# Editing a nanobody against a Robertkochia four-helix bundle

The surface covered here takes in the end of one helix, a short loop and the start of the next, along with the nearby N-terminus. It belongs to a four-helix bundle protein from Robertkochia, and the binder is a 120-residue nanobody. All structures and binding effects come from computation, not measurement.

Target sequence: MNHLEIKSFEFSLNIVKFCKGLATEQKEYIISKQLLKSGTAIGANYREAAYAESRADFIHKMCISQKECNETIYWLDILQRSNDYDEEFQKQLKEEATVLMKLISKTILTAKRNRKAQKI

Starting nanobody: QVQLQESGGGLVQAGGSLRLSCAASGRTDSLGVMAWFRQTPGKEREFVAAIRLRSGSTLYADSVKGRLTISRGNAKNTVSLQMNVLKPDDTAVYYCAAKDEGYIGWFPYWGQGTQVTVSS

Modelled complex:
């Protein structure tokens, strides 16, 4: 199991826990639903990329995971300015999403650089 | 430098069963994932199932869930695909694919394929 796989799955679990609490304790149903969707999609799209048939397919699916990660950071930024529910958990999630963004972006760059290695 | 050899393809009546096998040879000490893909003429190759060789963890395409089962074979670096309740739509060339443990990219190793034909 690789570093990105572990971190994206653990982040998904933390997102599920946080969004459940946001919905049940704060009655916030709109942003919690959006955050849940985008936050868990990071790992889901990474998993699809891990079974890509080609380099182009891999890059495409990783870019989808990157998009979901960026959306997740957006929702977390909104919450930081609009809701004080579990501020420490919000900070933790933002840090985790930022790490995931860096790992995903590096993975995409590496796949693009190794283009010639796959033509052999 | 991994060679993959599929076997077990053939003609079968709708509703019937078939078991495909794939054996890896060559430099196999680092293999970590083996998978099945399929392709019908005029269509793109589609993912069917994958298994992590060390853990046994599996992943299936939604279209085959519950009917097709990937498992590790008796010999090292061998996998099988049990195909039950076969439909004419399952007619395709089935390809074995493999990649090294920890490799997060696409599948670099491919077999030659084995034909599965499901008659009405």

Numbering is sequential along each chain, not an antibody scheme. Each trial edits the template, meaning the best design so far. The starting nanobody has no reliably modelled placement on the target.

## The CDR3 loop and its CDR2 neighbours

Trial 1 combines alanine 50 to serine in CDR2 with isoleucine 104 to tyrosine in CDR3, and the predicted affinity trails the template's. Neither design docks convincingly, so contacts offer no explanation and neither edit can be singled out.

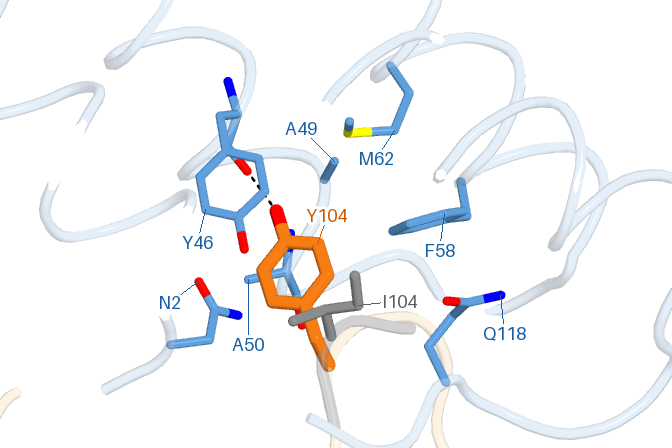
Isoleucine 104 to tyrosine near target Tyr46, Ala50 and Phe58, with the old side chain gray, the new one orange and target residues blue. In every panel, a dashed line is a polar contact in that particular model; a bond that most other predictions lack is treated as absent in the text.

Carrying tryptophan 106 to tyrosine in CDR3, the nanobody of trial 2 is predicted to bind worse than the template. Tyrosine offers a smaller aromatic surface, but with both placements uncertain, no lost contact can be named.

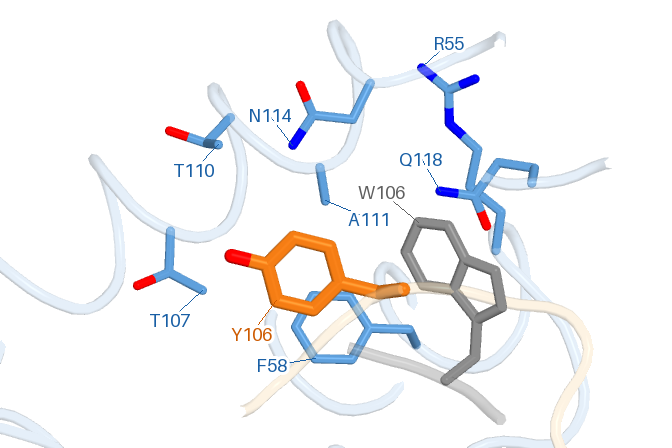
Tryptophan 106 to tyrosine, with target Arg55, Phe58 and Ala111.

In trial 3, the computed effect of tyrosine 103 to phenylalanine, also in CDR3, is favorable. The edit removes only a hydroxyl, and Phe103 makes no consistent contact with the target. Any benefit may be indirect, perhaps through loop shape. This design becomes the template.

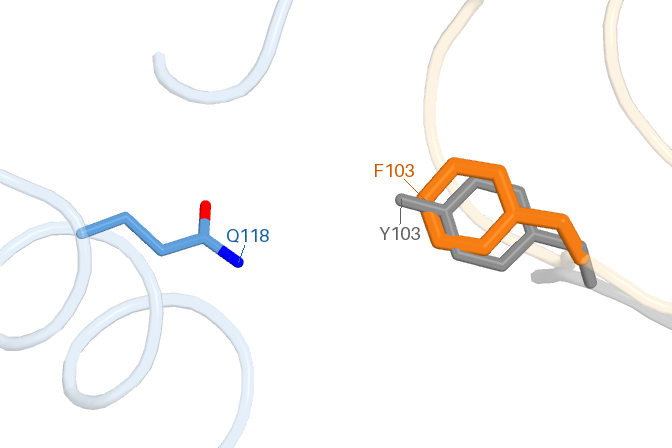
Tyrosine 103 to phenylalanine, with target Gln118.

Trial 4 makes isoleucine 104 to tyrosine alone, and predicted binding is up. Isoleucine rested against the target's Asn2. Tyrosine instead packs against target Tyr46 and Ala50 and hydrogen-bonds to the Tyr46 backbone, which apparently outweighs a lost salt bridge between binder Arg52 and target Glu5. The edit is kept. Because the template has changed since trial 1, this does not prove that serine caused that setback.

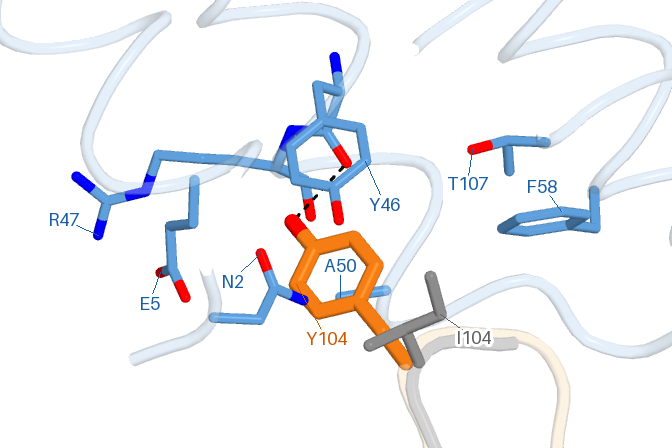
Isoleucine 104 to tyrosine, with target Asn2, Glu5, Tyr46 and Ala50.

Trial 5 pairs leucine 59 to methionine in CDR2 with glycine 105 to tryptophan in CDR3, and is predicted to be strongly detrimental to binding. In the template, Leu59 lies against target Tyr51, while Gly105 grazes target Ala49, Ala50 and Phe58. The variant has no reliable placement. Crowding by tryptophan is plausible, though the pair leaves the cause open.

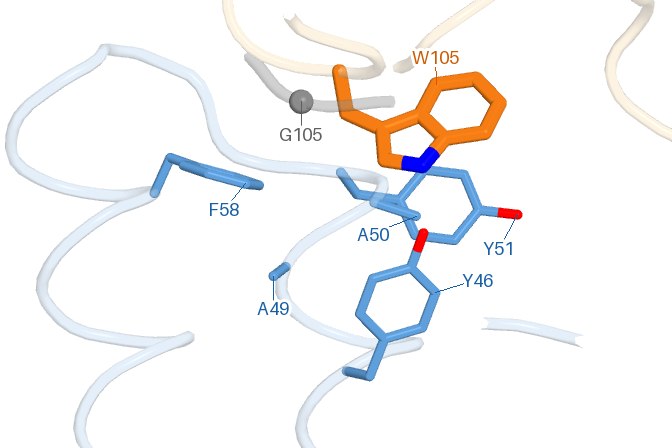
Glycine 105 to tryptophan, with target Ala49, Ala50 and Phe58.

## Around the target's Tyr51

In trial 6, the binder bearing phenylalanine 107 to arginine in CDR3 falls far short of the template in predicted binding. Phe107 packs against target Tyr51, and its backbone hydrogen-bonds to that of target Ala52. The arginine variant no longer docks convincingly, suggesting that a flexible, charged chain cannot replace the ring.

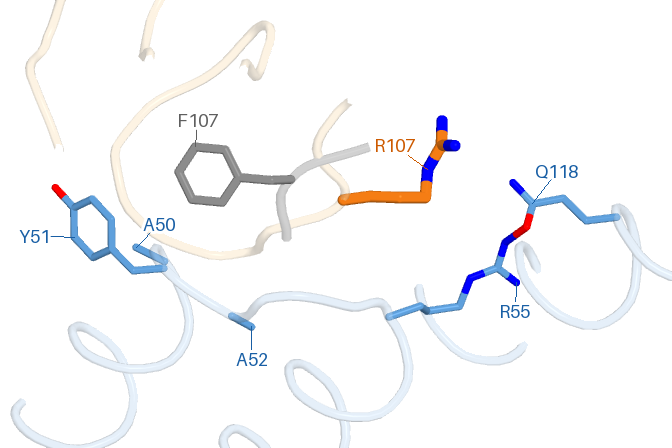
Phenylalanine 107 to arginine, laid onto the earlier design's pose, with target Tyr51, Ala52 and Arg55.

The predicted affinity conferred by phenylalanine 107 to tyrosine, in trial 7, lies far below the template's. The ring is preserved, yet the placement again becomes uncertain. Together, the two edits suggest a snug, nonpolar site beside target Tyr51 that cannot accommodate even an added hydroxyl.

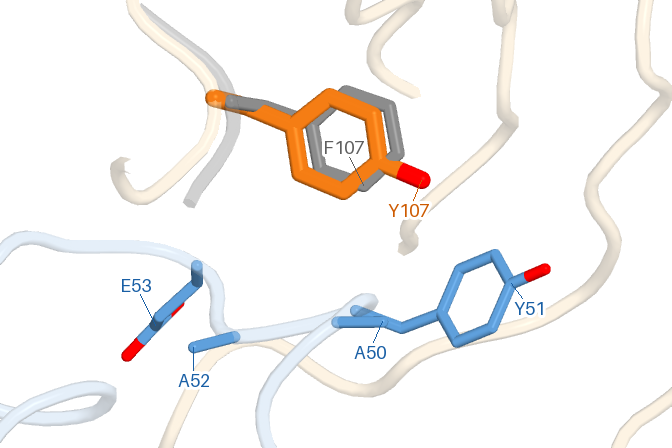
Phenylalanine 107 to tyrosine, laid onto the earlier design's pose, with target Tyr51, Ala52 and Glu53.

With alanine 50 to phenylalanine in CDR2, the design in trial 8 is expected to bind less well than the template. The binder's Ala50 sets its methyl group against target Tyr51, and the variant has no dependable pose. A ring may not fit where a methyl already reaches the target.

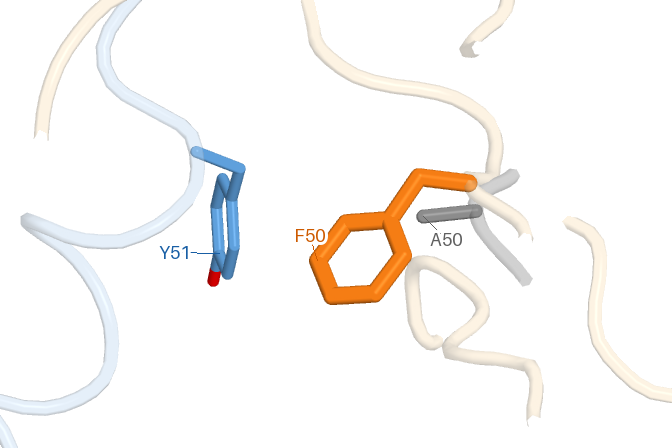
Alanine 50 to phenylalanine in the binder, with target Tyr51.

## From the helix end to the loop

In trial 9, the modelled effect of glycine 105 to leucine on binding is severely detrimental. Glycine's light touch on target Ala49, Ala50 and Phe58 gives way to an uncertain placement. As with tryptophan, there may be no room for a side chain, or CDR3 may need glycine's backbone freedom.

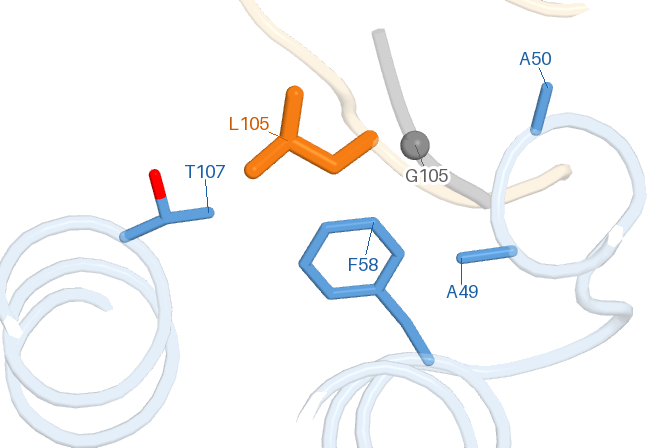
Glycine 105 to leucine, with target Ala49, Ala50 and Phe58.

Trial 10 changes tyrosine 104 to leucine, and predicted binding is sharply down. Leucine can neither reproduce the flat ring against target Tyr46 and Ala50 nor offer a side-chain hydrogen bond, and no credible pose remains. Hydrophobicity alone seems insufficient.

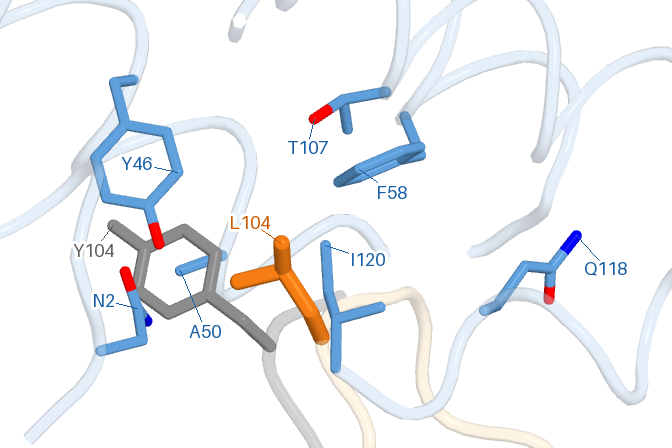
Tyrosine 104 to leucine, with target Tyr46, Ala50 and Phe58.

In trial 11, arginine 52 to histidine in CDR2 is computed to be beneficial for binding. Arginine, already without its salt bridge, only brushed target Tyr51, whereas histidine hydrogen-bonds to it. The shorter, stiffer side chain probably holds a polar group at a more suitable distance. His52 joins the template.

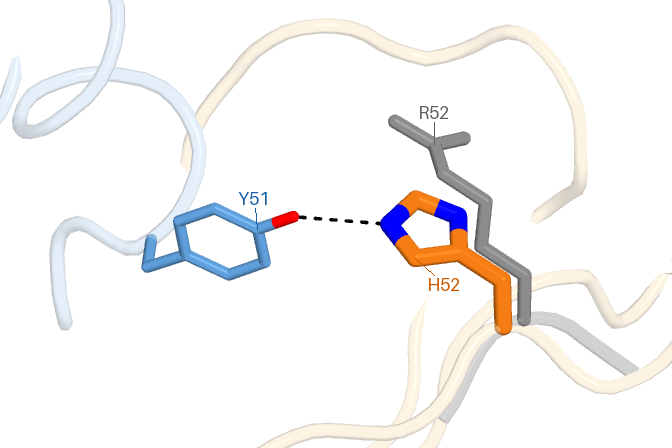
Arginine 52 to histidine, with target Tyr51.

Trial 12 brings together tyrosine 104 to leucine and tryptophan 106 to valine, and this binder greatly underperforms the template in predicted binding. Tyr104 held target Tyr46 and Ala50, while Trp106 spread across target Ala52, Ser54, Arg55 and Phe58. With both rings gone, docking is unreliable. Leucine alone was already damaging, so valine's share is unknown.

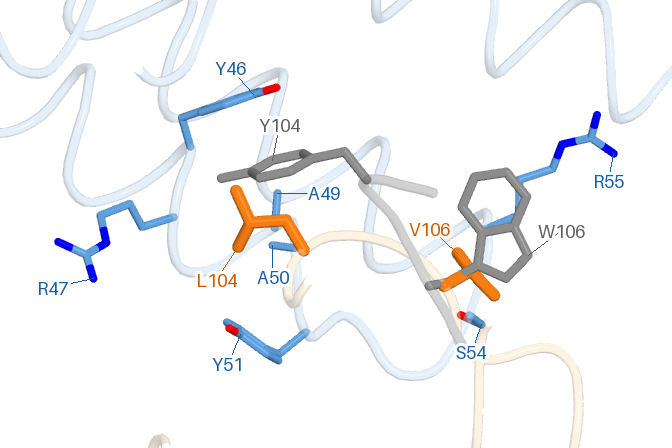
Tyrosine 104 to leucine and tryptophan 106 to valine, laid onto the earlier design's pose, with target Tyr46, Ala50, Ser54 and Arg55.

In trial 13, the affinity expected from tyrosine 104 to phenylalanine trails the template's. The ring still packs against target Tyr46 and Ala50, and now reaches Phe58 and Met62, but the hydrogen bond to the Tyr46 backbone is gone. Wider packing evidently does not make up for the hydroxyl.

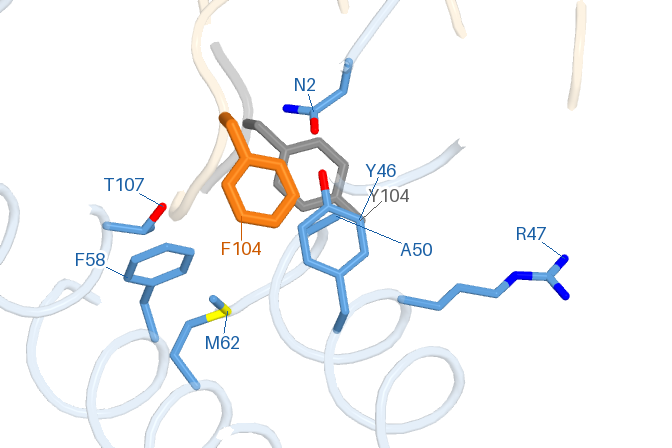
Tyrosine 104 to phenylalanine, with target Tyr46, Ala50, Phe58 and Met62.

Carrying tyrosine 104 to proline, the nanobody of trial 14 is predicted to bind far worse than the template. Proline only skims target Asn2, Ala50 and Phe58, giving up both the packing and the hydrogen bond at Tyr46, and it may distort the loop. A new salt bridge from binder Arg45 to target Glu53 does not compensate.

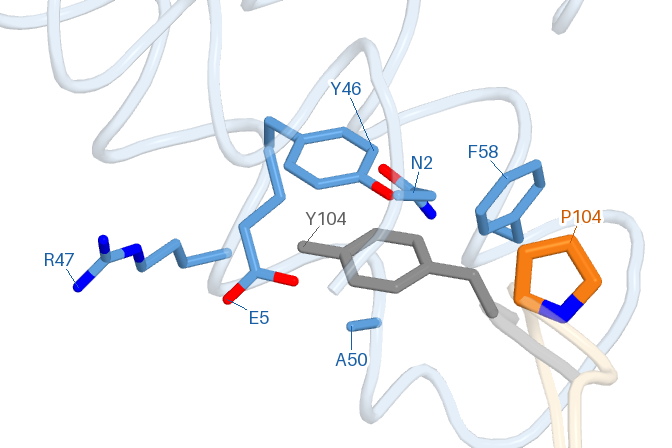
Tyrosine 104 to proline, with target Asn2, Tyr46, Ala50 and Phe58.

In trial 15, tryptophan 106 to threonine has a strongly unfavorable computed effect on binding. Small, polar threonine is unlikely to span target Ala52, Ser54, Arg55 and Phe58 as tryptophan does, and the variant finds no convincing pose. Since tyrosine also fell short, the full double ring probably matters.

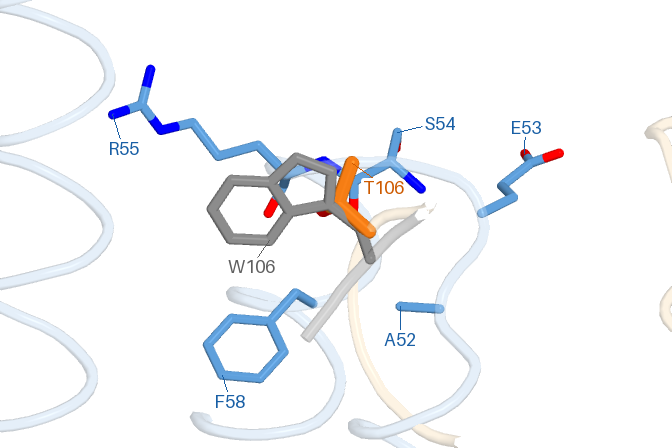
Tryptophan 106 to threonine, laid onto the earlier design's pose, with target Ala52, Ser54, Arg55 and Phe58.

## The CDR2 flank and the middle of CDR3

Trial 16 makes two CDR2 edits, arginine 54 to serine and leucine 59 to phenylalanine, and predicted binding is up. The binder's position 54 has no lasting target contact before or after, while Phe59 packs against target Tyr51 as leucine did. Ring-to-ring packing may help, as might removing a charge, but neither edit is tested alone. Both enter the template.

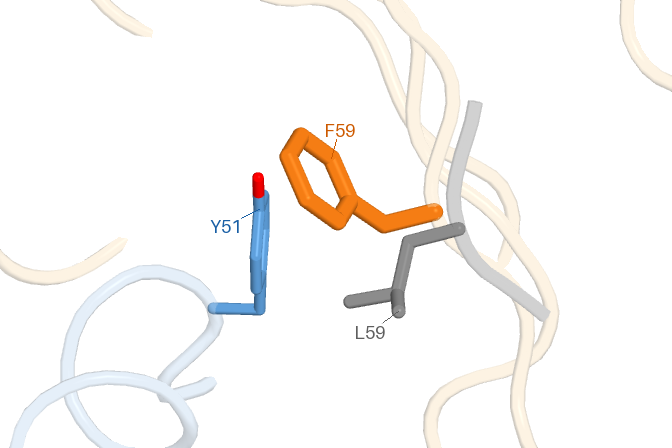
Leucine 59 to phenylalanine, with target Tyr51.

In trial 17, glycine 105 to isoleucine is predicted to be highly detrimental to binding. Glycine again only grazes target Ala49, Ala50 and Phe58, and the branched replacement leaves no trustworthy pose. This agrees with leucine and tryptophan: a light contact need not mean space to fill.

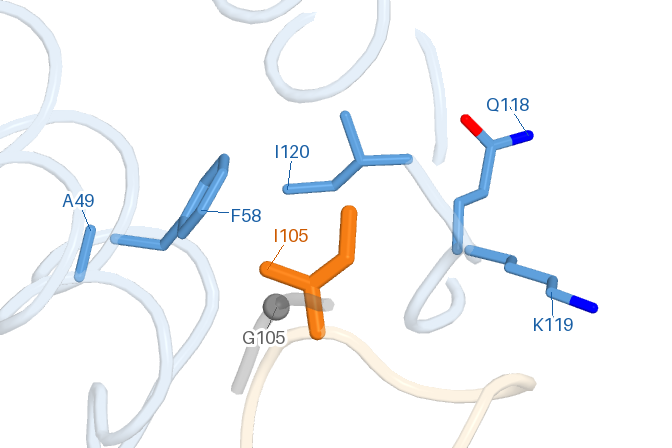
Glycine 105 to isoleucine, with target Ala49 and Phe58.

## The interface as a whole

The best design comes from trial 16 and carries His52, Ser54, Phe59, Phe103 and Tyr104. It is predicted to bind far better than the starting nanobody, with moderate confidence in its modelled interface.

Final sequence: QVQLQESGGGLVQAGGSLRLSCAASGRTDSLGVMAWFRQTPGKEREFVAAIHLSSGSTFYADSVKGRLTISRGNAKNTVSLQMNVLKPDDTAVYYCAAKDEGFYGWFPYWGQGTQVTVSS

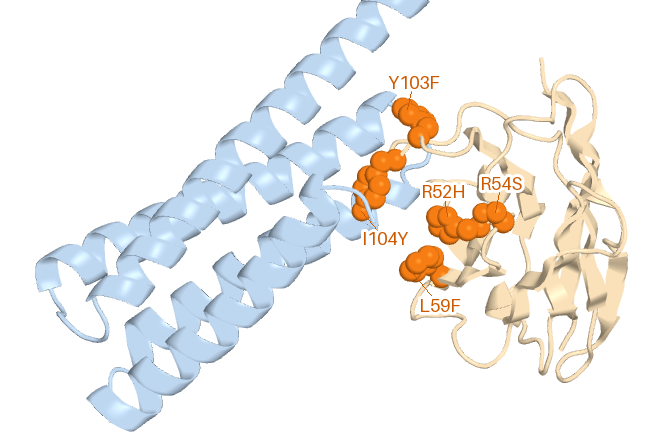
The final complex, with the target pale blue, the binder pale orange and side chains that differ from the start shown as orange spheres.

The predictions favor enclosing the target's Tyr51. The binder's Phe47, Ala50, Phe59 and Phe107 pack around it, and His52 supplies a hydrogen bond. Position 50 appears best kept small, and position 107 aromatic and nonpolar.

In CDR3, they favor tyrosine at 104, whose ring meets target Glu5, Tyr46 and Ala50 and which hydrogen-bonds to the Tyr46 backbone. They also favor glycine at 105, tryptophan at 106 to cover the target's loop and next helix, and phenylalanine over tyrosine at 103. Supporting contacts, never edited here, come from binder Lys99, which hydrogen-bonds to the backbone of target Ala50, and framework Phe37 and Trp110, which pack against target Glu53.

On these predictions, the things to avoid are bulk at binder positions 50 and 105, a smaller side chain at 106, a charge or hydroxyl at 107, and the loss of either ring or hydroxyl at 104.